Interviewer: The target is CCR4-NOT transcription complex subunit 9, from Pentapetalae: MEMGSELSKTVEFVATFIVQKILLDDVGLDYICTTAERFFAVGRVLGNMVAAIIDQPSSRLLKHIIRCYLRLSDNPRACDALRSCLPDMLRDATFSTCLREDQTTRRWLQQLLHNVGVSRVPTLQAGAGFDHMLVS

The starting nanobody, numbered sequentially along its chain, is: QVQLQESGGGLVQAGGSLRLSCAASGTISSIDVMGWYRQAPGKERELVAGIFSGGTTLYADSVKSRFTISRDNAKNTVYLQMNSLKPEDTAVYYCAALEWRKSVRAYWGQGTQVTVSS

Predicted structure:
Amino acid sequence: MEMGSELSKTVEFVATFIVQKILLDDVGLDYICTTAERFFAVGRVLGNMVAAIIDQPSSRLLKHIIRCYLRLSDNPRACDALRSCLPDMLRDATFSTCLREDQTTRRWLQQLLHNVGVSRVPTLQAGAGFDHMLVS
Amino acid sequence: QVQLQESGGGLVQAGGSLRLSCAASGTISSIDVMGWYRQAPGKERELVAGIFSGGTTLYADSVKSRFTISRDNAKNTVYLQMNSLKPEDTAVYYCAALEWRKSVRAYWGQGTQVTVSS
Repeated sequence: MEMGSELSKTVEFVATFIVQKILLDDVGLDYICTTAERFFAVGRVLGNMVAAIIDQPSSRLLKHIIRCYLRLSDNPRACDALRSCLPDMLRDATFSTCLREDQTTRRWLQQLLHNVGVSRVPTLQAGAGFDHMLVS
Repeated sequence: QVQLQESGGGLVQAGGSLRLSCAASGTISSIDVMGWYRQAPGKERELVAGIFSGGTTLYADSVKSRFTISRDNAKNTVYLQMNSLKPEDTAVYYCAALEWRKSVRAYWGQGTQVTVSS
């Protein structure tokens, strides 16, 4: 993800806002979550945005990103997929300072993490590990 | 670095079946999604199917119910079982490995040709 100019940031804000509007509509959510292509496209946009703000966190943009993910988690299949692809930076303390004074977004993030079940901590032992490629 | 090697393509009659394989090697613990894409002559590359590390699968509408993606973790290999093949399925098929959780990165195989004759 490349962010360099004010115009580039503006374009990314618009894309995130458009994605949010589509997802907040019930037909829009179903449309995005029904096929692999649309779900992958939205997942890439949101993932790129999270990566883009790590060096200069924006609570405003982060609020929209978290709302998009939370809305995706309302679809059962998308929620299951998010267990595997929700950015680690939303699961750890990376944005804690940025969200310190935004109780609403913290509440949304807590609900998102509950929905996707990311609080599970894998047990690490000799010869054991994450089995995130051991499914089906 | 992740390396992907596809195999299993070929020529098949309409209505037939093929199974594509994609063997992954390297730093594969970072991979969150494996998928198959295809590109027909004169068309854009399109996603066909994906399998998430948690087991969730997603398909393009055009292949739903005919294609099945699966994984054998002992071999670090992902498969695409393609049944009821149509001439419209003719394309180069590419395996992809996607990082999403730690970064947004994609690794690609070199592709395997699938040709479906009528």

Designer: All structures and effects here come from computational prediction, and real binding may differ.

Interviewer: What happens when the binder's arginine 101, in CDR3, goes to lysine?

Designer: The mutant is predicted to bind worse. Arg101 lies against the target's Ser84, Cys85 and Asp88, forming both a salt bridge and a backbone hydrogen bond with Asp88. With lysine, the nanobody docks differently and Lys101 makes a backbone hydrogen bond to the target's Arg77. Positive charge alone seems insufficient, so arginine stays.

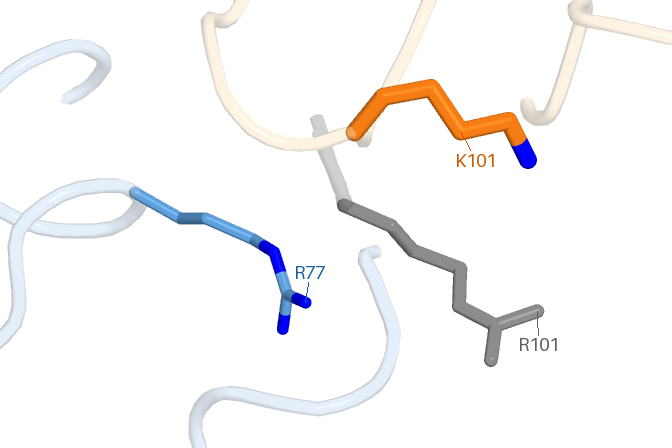
Arginine 101 to lysine near target Arg77, with the old binder overlaid on the new pose, the old side chain gray, the new one orange and the target blue. Dashes in these pictures mark polar contacts in a single prediction; only those that persist from model to model count as bonds in the text.

Interviewer: And alanine 106 to serine, also in CDR3?

Designer: Predicted affinity is about the same. Neither small side chain makes lasting contact with the target, and the parent sequence keeps alanine.

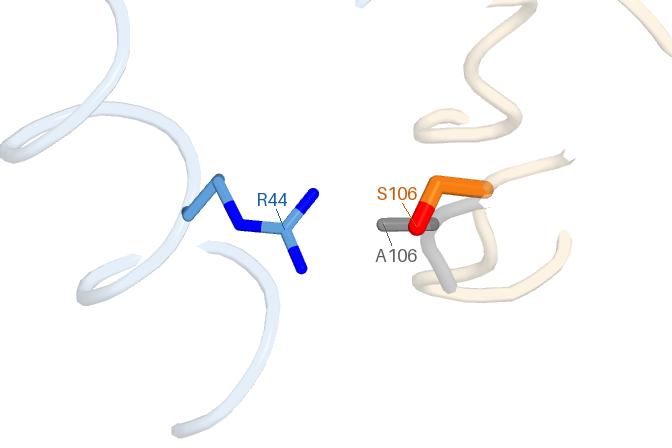
Alanine 106 to serine, with target Arg44.

Interviewer: What about glycine 54 to arginine, in CDR2?

Designer: It scores level with the parent sequence. The backbone hydrogen bond to the target's Ser84 survives, and the new side chain rests against the target's Arg83, where like charges may offset the added packing. Glycine remains.

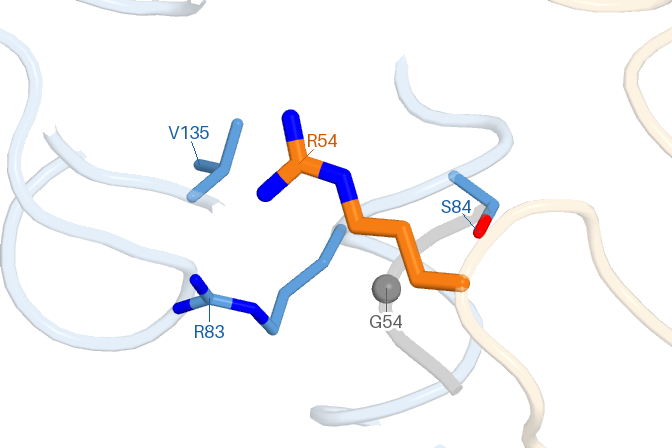
Glycine 54 to arginine, with target Arg83, Ser84 and Val135.

Interviewer: How does leucine 98 to threonine, in CDR3, fare?

Designer: This mutation is predicted to diminish binding and is dropped. Leu98 presses against the target's Phe40, a contact that the shorter, more polar threonine fails to hold. The pose shifts, and the binder's Lys64 loses its hydrogen bond to the backbone of the target's Thr34.

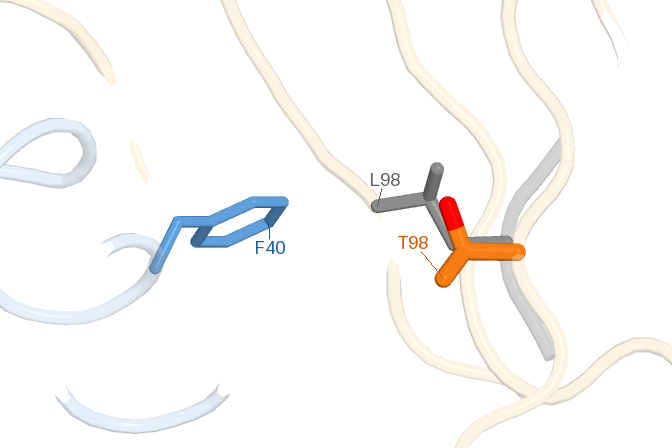
Leucine 98 to threonine, with target Phe40.

Interviewer: And leucine 98 to methionine?

Designer: Predicted affinity is higher, making this the new parent sequence. Methionine keeps the contact with the target's Phe40, and its flexible, nonpolar chain may fit the ring better. The gain comes even though the binder's Arg101 loses its salt bridge to the target's Asp88, while also moving away from the like-charged Arg91.

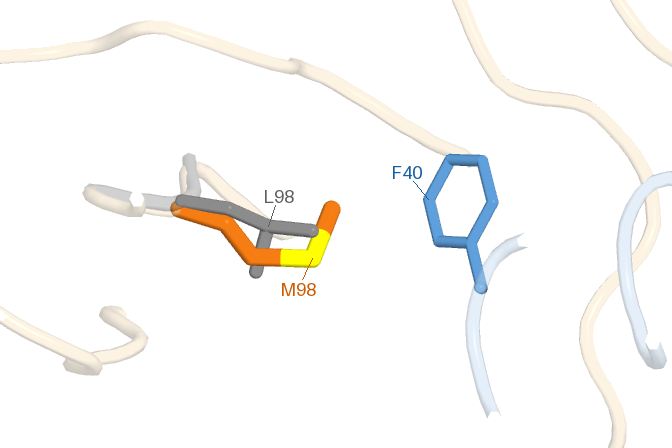
Leucine 98 to methionine, with target Phe40.

Interviewer: What does leucine 58 to asparagine do in CDR2?

Designer: It scores far below the parent sequence. Leu58 covers a hydrophobic patch made of the target's Ala36, Phe39 and Phe40. The mutant adopts another pose, with Asn58 hydrogen bonding to the target's Arg44. A polar amide probably suits that patch poorly, so leucine is retained.

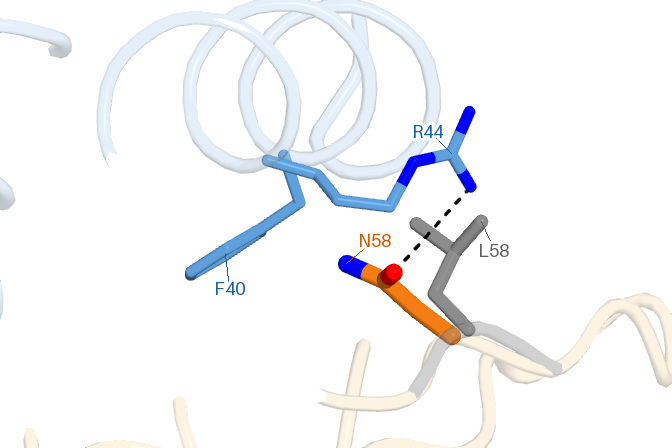
Leucine 58 to asparagine, with target Phe40 and Arg44 and the old binder overlaid on the new pose.

Interviewer: What about arginine 101 to lysine now that Met98 is present?

Designer: Again it is predicted to bind worse and is set aside. Even without its salt bridge, Arg101 touches the target's Ser84 and Cys85 and keeps the backbone hydrogen bond with Asp88. Lysine holds none of these, and the pose shifts, suggesting that arginine's shape matters.

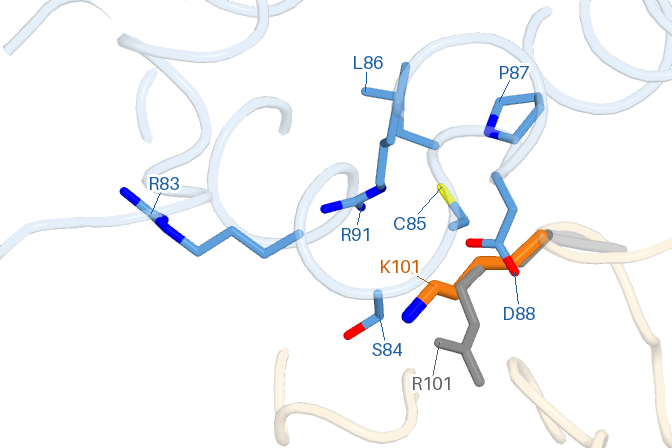
Arginine 101 to lysine, with target residues Arg83 through Asp88 and Arg91.

Interviewer: And threonine 57 to aspartate, in CDR2?

Designer: That is predicted to boost binding, and it joins the parent sequence. Thr57 only grazes the target's Arg77, whereas Asp57 forms a salt bridge and a backbone hydrogen bond with it. Pairing opposite charges likely explains the gain.

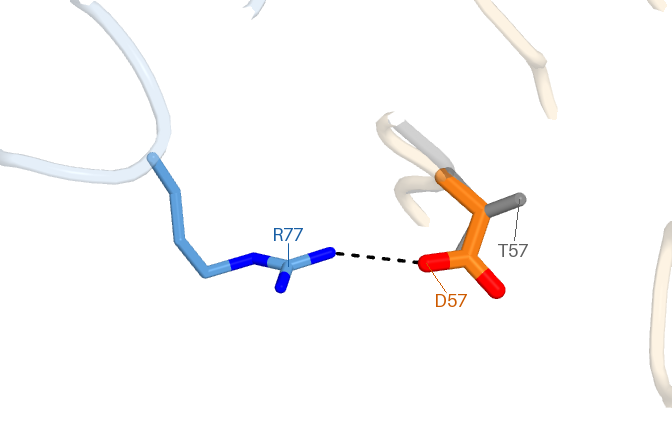
Threonine 57 to aspartate, with target Arg77.

Interviewer: How about tryptophan 100 to phenylalanine, in CDR3?

Designer: Predicted affinity is much lower, so tryptophan stays. Trp100 spans the target's Phe40, Gly43 and Cys85, but phenylalanine reaches only Cys85. The binder's Thr56 also loses contact with the target's Ala81. A single ring appears too small to bridge this surface.

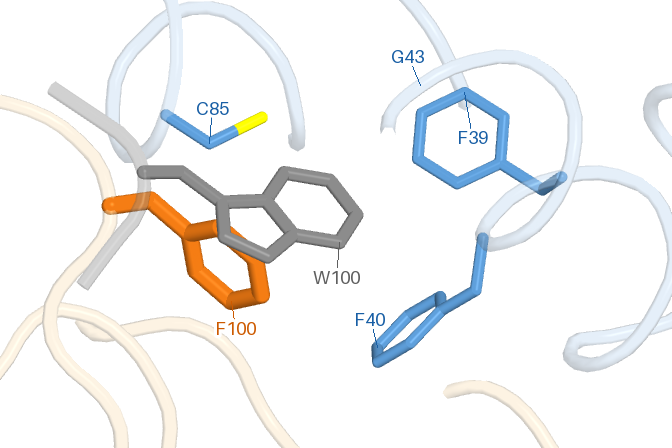
Tryptophan 100 to phenylalanine, with target Phe39, Phe40, Gly43 and Cys85.

Interviewer: What happens with alanine 106 to aspartate?

Designer: The mutant scores above the parent sequence and replaces it. Where alanine had no stable partner, Asp106 forms a salt bridge with the target's Arg44. Since neutral serine made little difference, the negative charge is probably what helps.

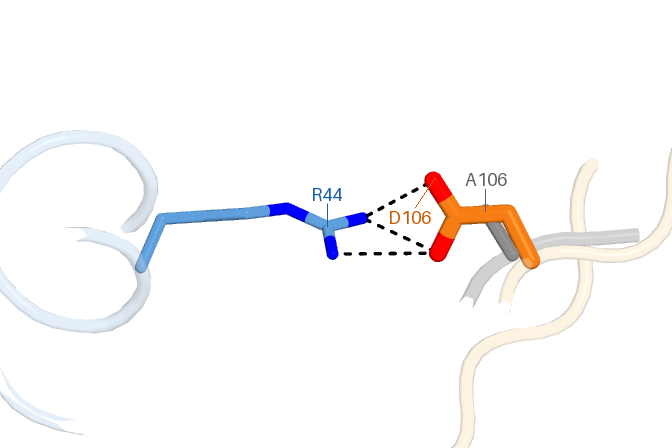
Alanine 106 to aspartate, with target Arg44.

Interviewer: What about isoleucine 28 to threonine in CDR1, serine 53 to tyrosine in CDR2 and glutamate 99 to phenylalanine in CDR3, all together?

Designer: The combination is predicted to bind better, and all three carry forward. Positions 28 and 99 make no consistent target contact before or after, and Tyr53 merely brushes the target's Ser84, to which Ser53 hydrogen bonded. Elsewhere, the binder's framework Tyr37 gains a hydrogen bond to the target's Arg44, and Arg101 regains its salt bridge to Asp88, again near Arg91. The benefit may be indirect, and no single mutation can be credited.

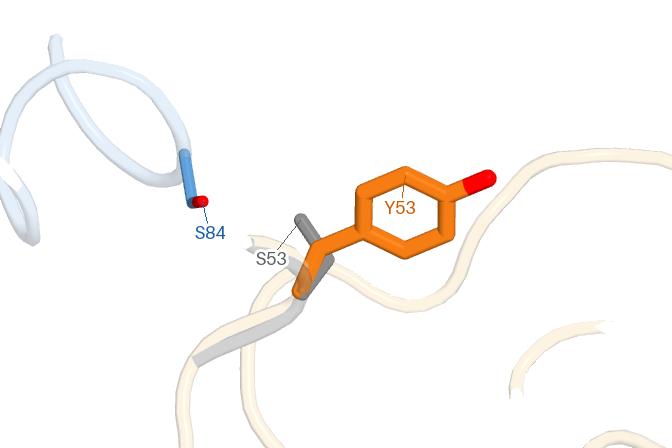
Serine 53 to tyrosine, with target Ser84.

Interviewer: And arginine 101 to tyrosine?

Designer: It is predicted to diminish binding sharply, so arginine remains. Tyrosine hydrogen bonds to the target's Asp88 and lies against Gly47, Pro87 and Met89, but gives up the salt bridge and the packing on Ser84 and Cys85. The binder's Tyr37 also loses the target's Arg44, and its Val104 leaves Gly47 and Asn48. The new contacts apparently cannot make up for those displaced.

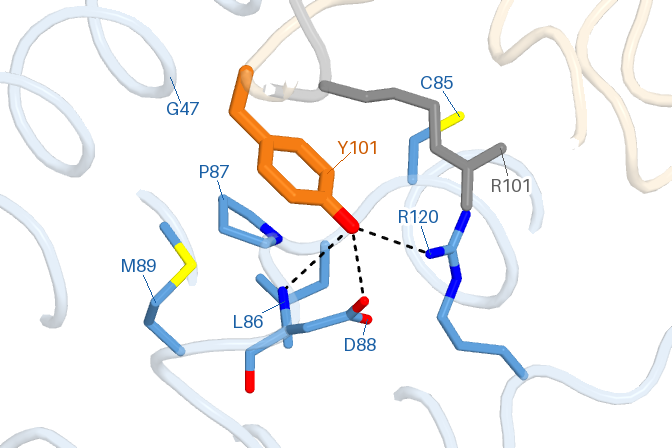
Arginine 101 to tyrosine, with target Gly47, Cys85 through Met89, and Arg120.

Interviewer: How does aspartate 32 to glutamine, in CDR1, compare?

Designer: It scores below the parent sequence and is not kept. Gln32 sits against the target's Ser84, which Asp32 hardly reaches, but the binder's Phe52 and Gly54 lose their contacts with that serine. The binder's Thr56 trades packing on the target's Ala81 for a hydrogen bond to Asp80. CDR2 seems to be unsettled.

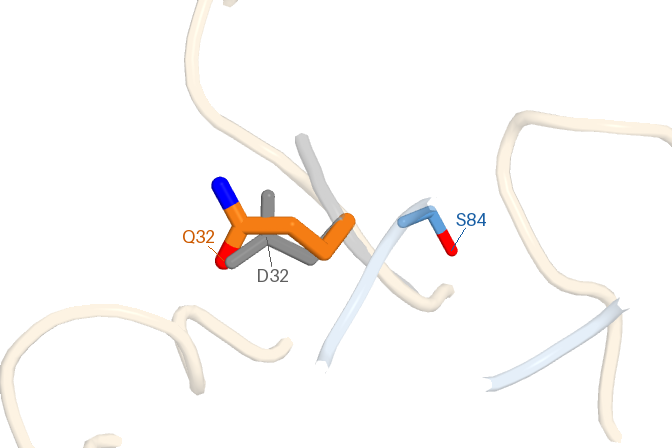
Aspartate 32 to glutamine, with target Ser84.

Interviewer: And aspartate 32 to asparagine?

Designer: Predicted affinity is lower here too, so aspartate stays. Both residues just skim the target's Ser84, so the contacts don't explain the drop. Both amides remove a negative charge, which may matter more than length.

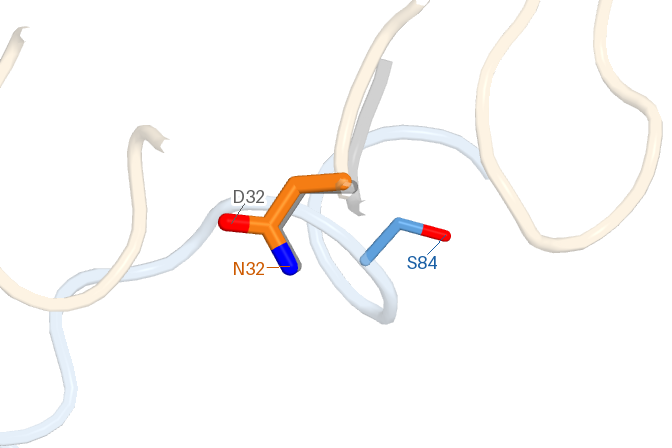
Aspartate 32 to asparagine, with target Ser84.

Interviewer: What about aspartate 106 to histidine?

Designer: The mutant is predicted to bind worse, and Asp106 is retained. The salt bridge with the target's Arg44 disappears, as does the hydrogen bond from the binder's Tyr37 to that arginine. This supports the idea that Arg44 favors an acidic partner.

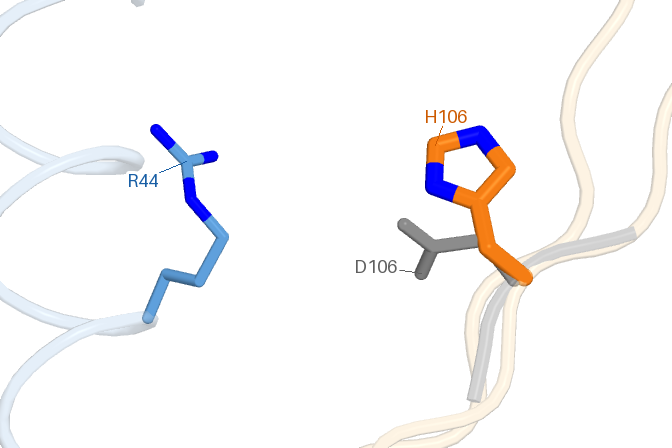
Aspartate 106 to histidine, with target Arg44.

Interviewer: Which design is best overall?

Designer: The one carrying Thr28, Tyr53, Asp57, Met98, Phe99 and Asp106. It is predicted to bind far better than the starting nanobody, with a confidently modelled interface: QVQLQESGGGLVQAGGSLRLSCAASGTTSSIDVMGWYRQAPGKERELVAGIFYGGTDLYADSVKSRFTISRDNAKNTVYLQMNSLKPEDTAVYYCAAMFWRKSVRDYWGQGTQVTVSS

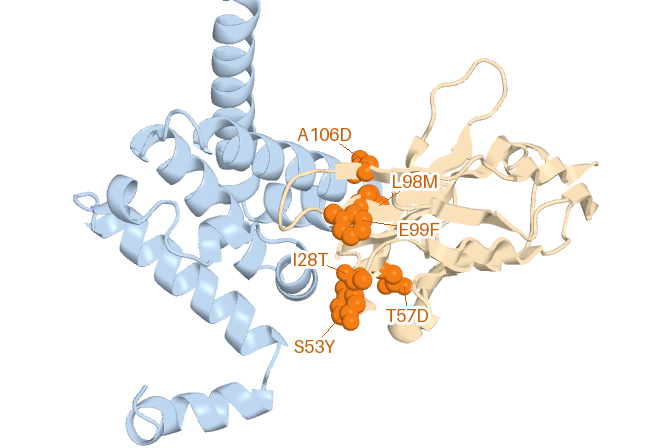
The final complex, with the target pale blue, the binder pale orange and the side chains that differ from the start as orange spheres.

Interviewer: What does this target want from a binder?

Designer: The predictions favor hydrophobic cover over the target's Ala36, Phe39, Phe40 and Cys85. The binder supplies it with Leu58, Met98 and the large ring of Trp100, alongside Val33, Leu47 and Phe52, which were never varied. Around that core, they favor aspartates at binder positions 57 and 106, facing the target's Arg77 and Arg44, and arginine at 101, lying along Ser84, Cys85 and Asp88.

They disfavor polar residues at binder positions 58 and 98, a smaller ring at 100, lysine or tyrosine at 101, and swapping the acid at 32 or 106 for a neutral side chain. A new contact is of little use if it displaces those already holding the interface.